A methionine on a helix, with charged residues on either side and loops nearby, marks this site on a C-type lectin domain-containing protein from Trichostrongylus colubriformis. The binder is a nanobody, numbered sequentially along its chain rather than by an antibody scheme. All structures and binding outcomes here are computed, and none has been measured.

Target sequence: MLKTSLIFLAMVIISAPGSKGAGTYVAYRKRLTWDQARDFCMEHESHLPVIRSEEENNRVYEFAKKAFAHDNPHFFWIGLRRSGSSWKWVDDSVPTYTKWALNQPDNYRNNENCVHMFLKNADRHWNDHPCNFKSFFVCQNYA

Starting nanobody: DVQLQASGGGSVQAGGSLRLSCVASQNISSFPAMGWYRQVPGSQRERVALIAGQRTSYAGSVEGRFTISRDNAKNSIYLQMNNLKPEDSAVYYCRAMGGGSYWGQGTQVTVSS

Backbone model:
């Protein structure tokens, strides 16, 4: 067993059961900035999570909670980012469903342009956060 | 239901250029991602280039030489291949992703020394 295999084993690949090649998720136990995570997902023929309903929000949350149970992180990146004065998903669509945590988004210090989902305290709710922060993330296969 | 037709392959000397086209039977704006893949006999199909929204991604071996583009009005994506090398010889396939994964028939690219 190679010592460097621990770095590769920071990847956790878990697919949603019963999906027919669409909407499945893969969790990665590595910490990347939002832009790095977006690009990583794209290179793996996937994208950061796009969430259009309460049901999808719950599905991503429960997947990530299970996938990251041993690491126990506070949050993970989702595919929402500020674009000018509005929010855009990684597919350039404008969100119609939102799950912001209490008093969010607040654009703290005018430096929070990327969005993560809480796994602790405000479970499944969203927060804006600095894009250069390194965090765990989930990739979503194209539906 | 989705049909993709790839064309523009052919034979070219090393250093030459080719432009591949892929025309879809339905509106490509409905696909969140599209791309080009290639395969040599005996190997798995490999990703060459992807386009999703305004973002593109390339395999390291082709970056700087190949350019993927999309023209929604013509229901097409393209792969401009410059400074071709013999290692680029393969069957090239286009792919559309969204509501499933759809593949075009391949077009052969042969680059001679």
């Amino acid at each position: 067993m190679l010592k460097t295999s621990l770095i590769f084993l920071a990847m956790v690949i878990i697919s949603a059961p019963g999906s027919k090649g669409a909407g499945t998720y893969v969790a990665y136990r590595k910490r990347l900035t939002w832009d790095q995570a977006r690009d990583f997902c794209m290179e793996h023929e996937s994208h950061l999570p796009v969430i259009r309903s309460e049901e999808e929000n719950n599905r991503v949350y429960e997947f990530a909670k299970k996938a990251f149970a041993h690491d126990n992180p506070h949050f993970f990146w989702i595919g929402l980012r500020r674009s000018g004065s509005s929010w855009k998903w990684v597919d350039d669509s404008v969100p119609t469903y939102t799950k912001w945590a209490l008093n969010q988004p607040d654009n703290y210090r005018n430096n929070e342009n990327c969005v993560h989902m809480f796994l602790k305290n405000a479970d499944r709710h969203w927060n804006d956060h600095p894009c250069n922060f390194k965090s765990f993330f989930v990739c979503q296969n194209y539906a | 239901d989705v049909q993709l037709q790839a064309s523009g392959g052919g034979s070219v000397q090393a250093g030459g250029s080719l432009r591949l086209s892929c025309v879809a039977s339905q509106n490509i704006s409905s696909f969140p991602a599209m791309g080009w893949y290639r395969q040599v006999p005996g190997s798995q199909r490999e990703r060459v280039a992807l386009i999703a929204g305004q973002r593109t991604s390339y395999a390291g071996s082709v970056e700087g030489r190949f350019t993927i583009s999309r023209d929604n009005a013509k229901n097409s994506i393209y792969l401009q291949m410059n400074n071709l090398k013999p290692e680029d010889s393969a069957v090239y396939y286009c792919r559309a992703m969204g509501g499933g994964s759809y593949w075009g028939q391949g077009t052969q690219v042969t680059v001679s020394s």

In the starting model, the nanobody's CDR2 lies against that methionine, Met42, while CDR1 and CDR3 meet the target's Tyr142. The nanobody's Tyr37 and Arg95 engage the target's Glu45. Each mutant is built on the best design so far, called the working design, and compared with it.

## A52S, R55K and G99A

In the nanobody's CDR2, Ala52 grazes the target's Met42 and Tyr142, and Arg55 rests on Met42 and the like-charged Arg38. Gly99 in CDR3 makes a backbone hydrogen bond to the target's Ala143.

Predicted binding with these swaps worsens sharply. The model finds no reliable pose, so there are no new contacts to read. Alanine may restrict a backbone shape that glycine allows, but any of the swaps could be responsible.

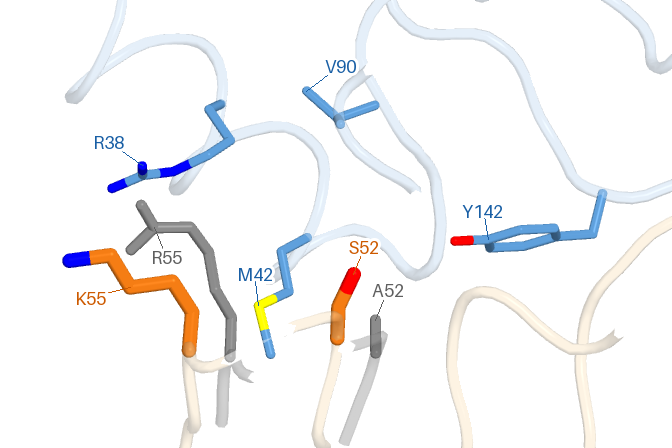
R55K and A52S near the target's Arg38, Met42, Val90 and Tyr142, with old side chains gray, new ones orange and target residues blue. Each close-up shows one of several predicted models, with close polar atoms joined by dashes; the discussion ignores those that don't recur across predictions.

## L50G, T56A and G98M

CDR2's Leu50 lies against the target's Met42 and Glu45. The nanobody's Thr56 only brushes Met42, and its Gly98 brushes Ala143.

The predicted call is a large drop in binding, with no dependable placement. Glycine removes the leucine side chain that covered Met42, a plausible cost, though not one tested alone.

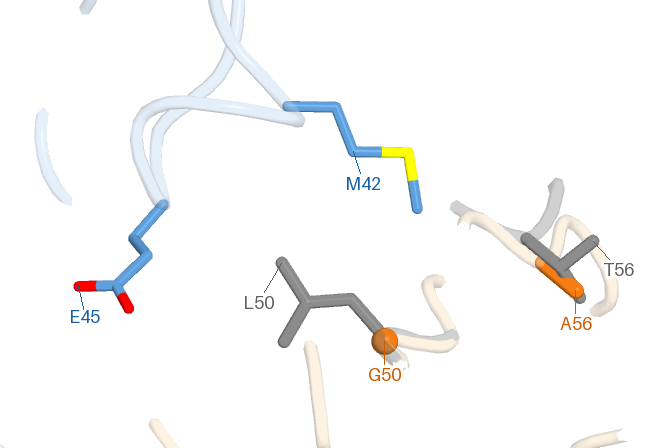
L50G and T56A, overlaid on the working design's pose, beside the target's Met42 and Glu45.

## A52H, S57T and G98S

The nanobody's Ser57 sits on the target's Met42, while its Ala52 and Gly98 make only glancing contact.

This mutant is expected to impair binding severely. Without a credible pose, the contacts cannot explain why.

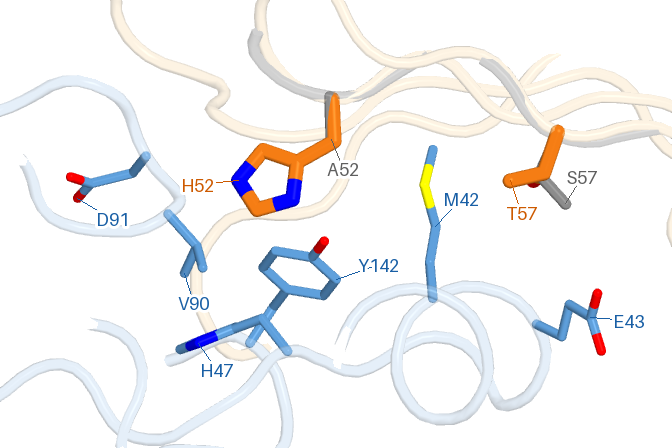
A52H and S57T, overlaid on the working design's pose, near the target's Met42, His47, Val90 and Tyr142.

## P32M, R55W and S57W

Pro32 in CDR1 rests on the target's Tyr142. The nanobody's Arg55 and Ser57 both touch Met42, with Arg55 also against Arg38.

Following these swaps, predicted binding is about the same, and the starting design stays. Met32 reaches the target's His47, Val50 and Asp91 as well as Tyr142. Trp55 spreads over Trp34, Arg38, Met42 and Arg81, and Trp57 covers Met42 and Glu43, while the nanobody's Leu50 leaves Glu45. There is room for bulk here, but burying charged groups under it may cancel the benefit.

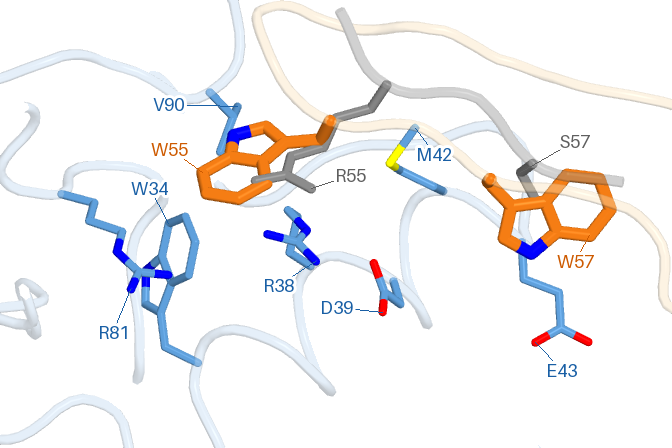
R55W and S57W among the target's Trp34, Arg38, Met42, Glu43 and Arg81.

## L50S, Q54K and R55A

The nanobody's Leu50 and Arg55 both lean on the target's Met42. Gln54, also in CDR2, has no steady partner.

The calculations indicate that this mutant strongly disfavors the complex, and no pose is convincing. Shortening both side chains probably uncovers Met42. Both mutants that shrink Leu50 fare badly, although each carries other swaps.

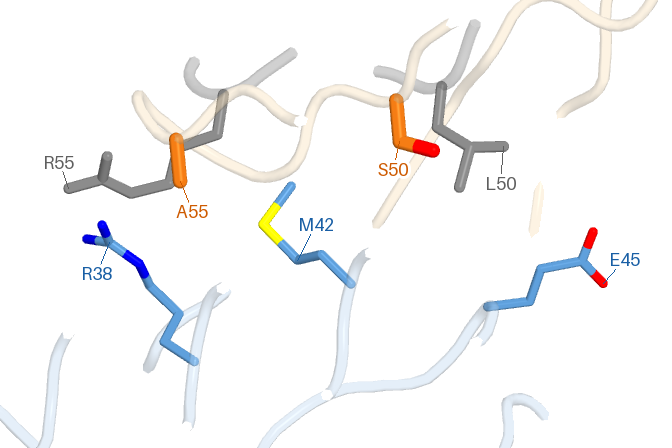
R55A and L50S facing the target's Arg38, Met42 and Glu45.

## P32I, A52Q and Q54S

The nanobody's Pro32 contacts the target's Tyr142, Ala52 scarcely reaches Met42 and Tyr142, and Gln54 holds no lasting contact.

Predicted binding improves greatly, and this becomes the working design. Ile32 nestles against the target's His47, Asp91 and Tyr142, Gln52 lies across Met42 and Val90, and the backbone of Ser54 hydrogen-bonds to Asp92.

The nanobody's framework Arg47 gains a hydrogen bond to the Met42 backbone and a salt bridge with Glu45. Its Tyr37 and Leu50 stop packing against Glu45, and Ser57 eases off Met42. The gain probably comes from gripping the target's Val90 to Asp92 loop along with the helix, but the credit belongs to the swaps together.

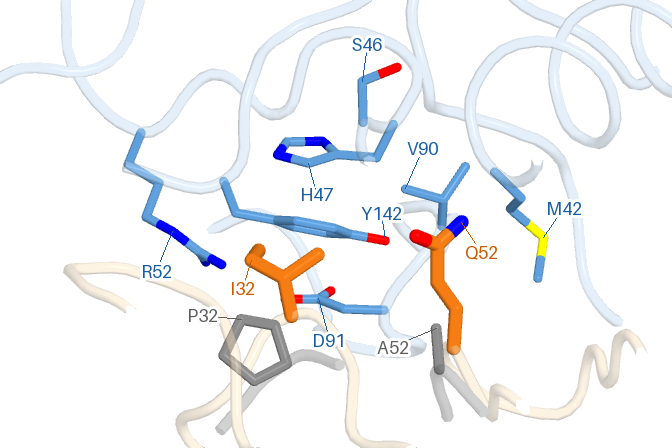
P32I and A52Q against the target's Met42, His47, Val90, Asp91 and Tyr142.

## F31H, I32N and G99I

In CDR1, Phe31 skims the target's Asp91, and Ile32 sits against His47, Asp91 and Tyr142. CDR3's Gly99 now only grazes Tyr142.

The prediction is much weaker binding, with no trustworthy pose. Asparagine puts a polar amide where isoleucine offered a nonpolar surface to the target's rings, which may contribute.

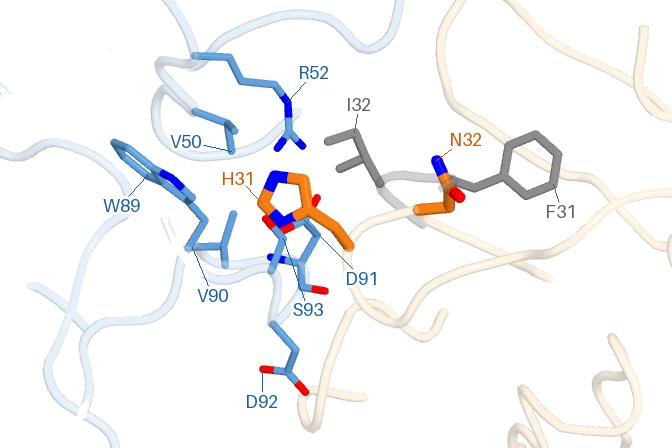
I32N and F31H, overlaid on the working design's pose, near the target's Val50, Arg52, Val90 and Asp91.

## I32N, S54D and G100L

Alongside Ile32, this mutant changes the nanobody's Ser54, bonded to the target's Asp92, and Gly100, lightly touching Tyr142 and Ala143.

The swaps are expected to impair binding badly, and the nanobody cannot be placed reliably. Asn32 is again a suspect, but Asp54 could also repel the target's Asp92.

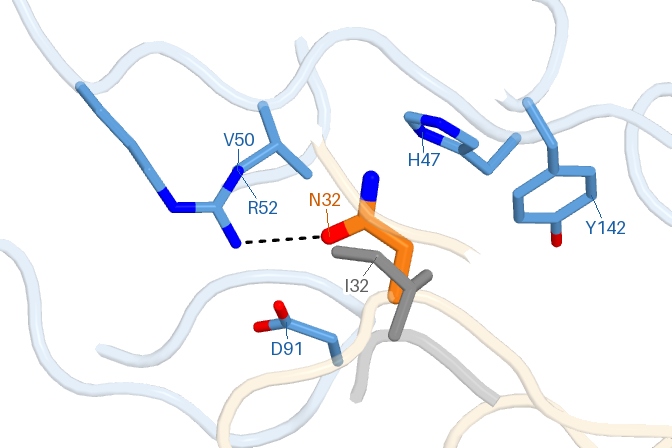
I32N near the target's His47, Val50, Arg52, Asp91 and Tyr142.

## I32F, Q52A and R55Y

The nanobody's Ile32 meets the target's His47, Asp91 and Tyr142, and Gln52 spans Met42 and Val90. Arg55 rests on Arg38 and Met42 and now forms a salt bridge with Asp39.

Following these swaps, predicted binding is reduced, so none is kept. Phe32 extends to Met42 and Val90, but Ala52 nearly loses both, and the nanobody's Ala33 comes off Tyr142. Tyr55 keeps the old packing and hydrogen-bonds to Asp39. The larger ring at 32 may be a poor substitute for glutamine's reach from CDR2.

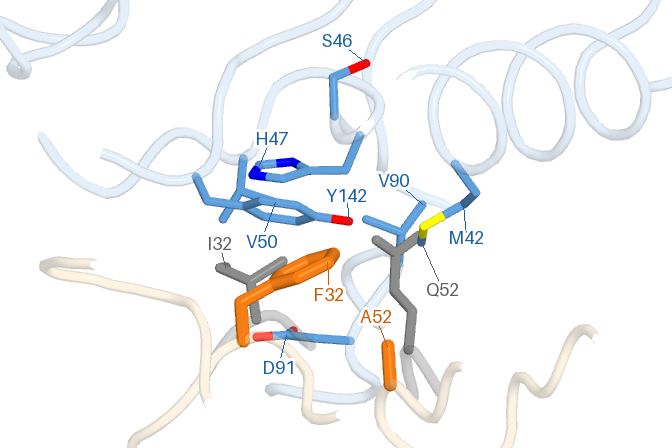
I32F and Q52A beside the target's Met42, His47, Val90, Asp91 and Tyr142.

## I32L, S54A and M97T

The nanobody's Ile32 and CDR3's Met97 both press on the target's Tyr142, while Ser54 bonds to Asp92 through its backbone.

The calculations point strongly against this complex and yield no firm pose. Leucine branches differently from isoleucine and threonine is shorter than methionine, so the fit around Tyr142 may suffer from both sides.

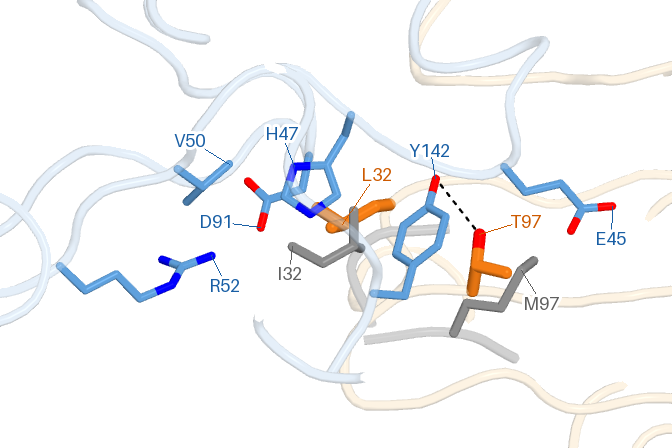
I32L and M97T near the target's Glu45, His47, Asp91 and Tyr142.

## S54N, R95Y and M97L

Ser54 links CDR2 to the target's Asp92. In CDR3, Arg95 forms a salt bridge with the target's Glu45, and Met97 lies on Tyr142.

Predicted binding falls steeply, leaving no dependable pose. Tyrosine cannot replace arginine's charge, so the lost salt bridge is a likely factor, though the other swaps may matter too.

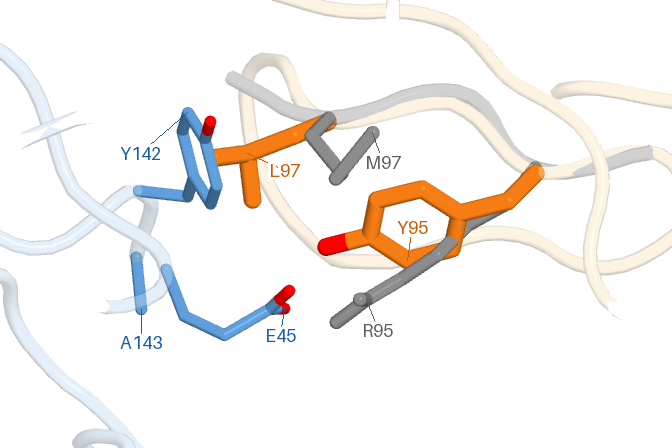
M97L and R95Y, overlaid on the working design's pose, by the target's Glu45, Tyr142 and Ala143.

## Q52F, T56L and G98M

The nanobody's Gln52 lies between the target's Met42 and Val90. Its Thr56 grazes Met42, and its Gly98 grazes Tyr142.

The predicted call is far weaker binding, without a credible pose. All the swaps add bulk, so crowding is possible, but no contacts confirm it.

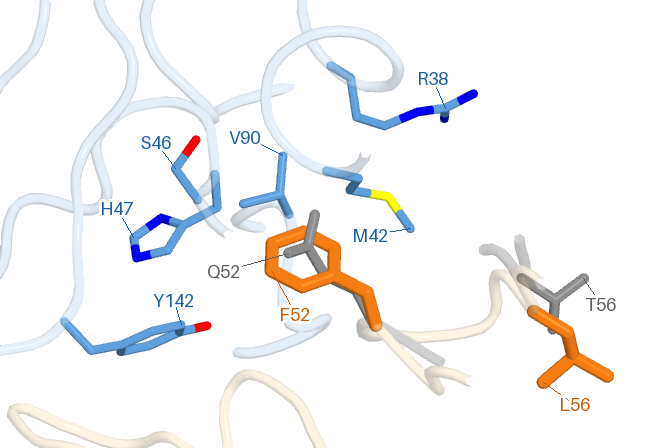
Q52F and T56L near the target's Arg38, Met42, His47, Val90 and Tyr142.

## R55Y, S57K and S101N

The nanobody's Arg55 pairs with the target's Asp39 and covers Met42, but sits close to the positive Arg38. Ser57 just reaches Met42, and Ser101 in CDR3 has no steady contact.

This mutant is expected to improve binding, and it becomes the working design. Tyr55 hydrogen-bonds to Arg38 and Asp39 and lies against both and Met42. Lys57 packs along Asp39 and Met42 and takes over the salt bridge to Asp39. Asn101 still has no partner.

Moving the positive charge from 55 to 57 plausibly keeps the attraction to Asp39 while easing repulsion from Arg38. Tyr55 also appeared in an earlier mutant predicted to bind less well, so its value may depend on the accompanying swaps.

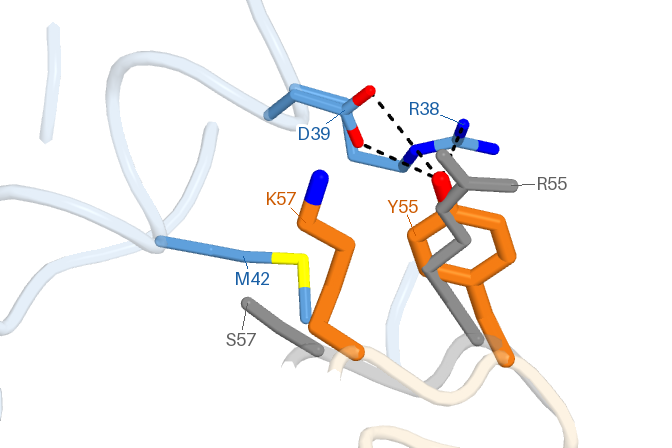
R55Y and S57K against the target's Arg38, Asp39 and Met42.

## Q52A, S54E and K57I

In CDR2, Gln52 contacts the target's Met42 and Val90. Ser54 now bonds to Asp92 through both backbone and side chain, and Lys57 pairs with Asp39.

Following these swaps, predicted binding declines, and the working design stays. Ala52 hardly reaches its partners, Glu54 finds no steady contact, and Ile57 lies on Asp39, Met42 and Glu43 without a salt bridge.

The pose shifts: the nanobody's Arg47 moves from the Met42 backbone to Glu43, and Tyr55 gains contact with Trp34 but loses its hydrogen bonds to Arg38 and Asp39. Removing a positive charge and adding a negative one probably suits this acidic surface poorly.

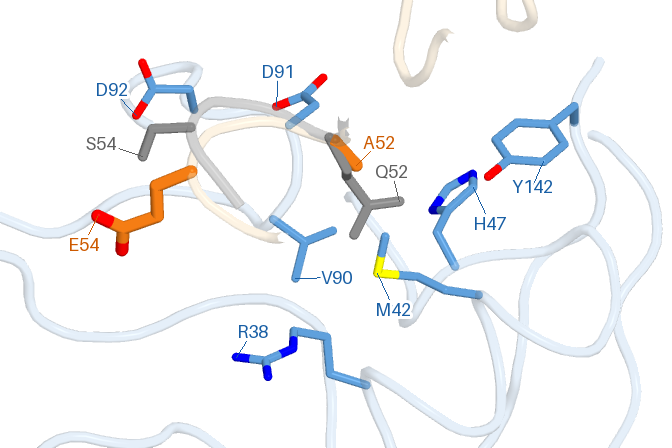
Q52A and S54E near the target's Met42, Val90, Asp91 and Asp92.

## G53L, Y55F and K57D

CDR2's Gly53 skims the target's Val90, Asp91 and Asp92. Tyr55 hydrogen-bonds to Arg38 and Asp39, and Lys57 forms its salt bridge with Asp39.

The calculations indicate that these swaps heavily disfavor the complex, with no reliable pose. Phenylalanine lacks the bonding hydroxyl, aspartate would face a like charge, and leucine may crowd the loop. Their effects cannot be separated.

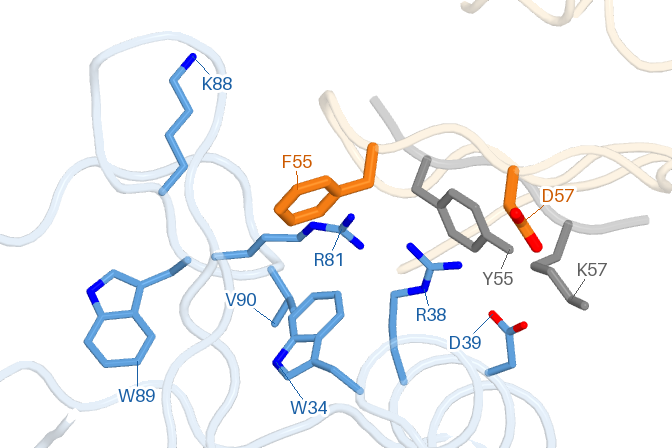
Y55F and K57D near the target's Trp34, Arg38, Asp39 and Arg81.

## What the target asks of a binder

The best design carries P32I, A52Q, Q54S, R55Y, S57K and S101N. It is predicted to bind far better than the start, with a confidently modelled interface.

Final nanobody: DVQLQASGGGSVQAGGSLRLSCVASQNISSFIAMGWYRQVPGSQRERVALIQGSYTKYAGSVEGRFTISRDNAKNSIYLQMNNLKPEDSAVYYCRAMGGGNYWGQGTQVTVSS

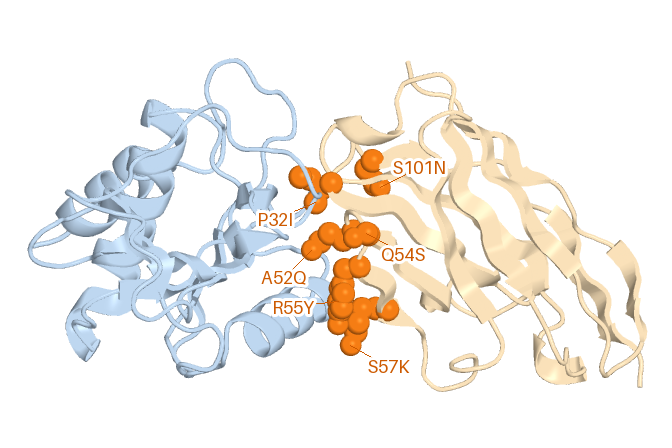
The whole final complex, with the target pale blue, the nanobody pale orange and side chains that differ from the start as orange spheres.

The predictions favor surrounding the target's Met42 with the nanobody's Leu50, Gln52, Tyr55 and Lys57, with Arg47 bonding to its backbone. On the same helix, they favor a neutral, hydrogen-bonding ring at nanobody position 55 for Arg38 and Asp39, and a long positive side chain at 57 for Asp39.

Among the target's loops, Tyr142 takes nonpolar contact from the nanobody's Ile32, Ala33 and Met97, and Glu45 pairs with its Arg95. Val90 suits the reach of Gln52, and Asp92 suits a small hydrogen-bond donor such as Ser54.

The predictions argue against acidic residues at nanobody positions 54 and 57, shrinking Leu50 or Gln52, putting asparagine at 32, losing the charge at 95, and replacing the CDR3 glycines. Added bulk alone is no assurance of a predicted gain. Every swap was tested alongside others, so these preferences are inferences from combinations.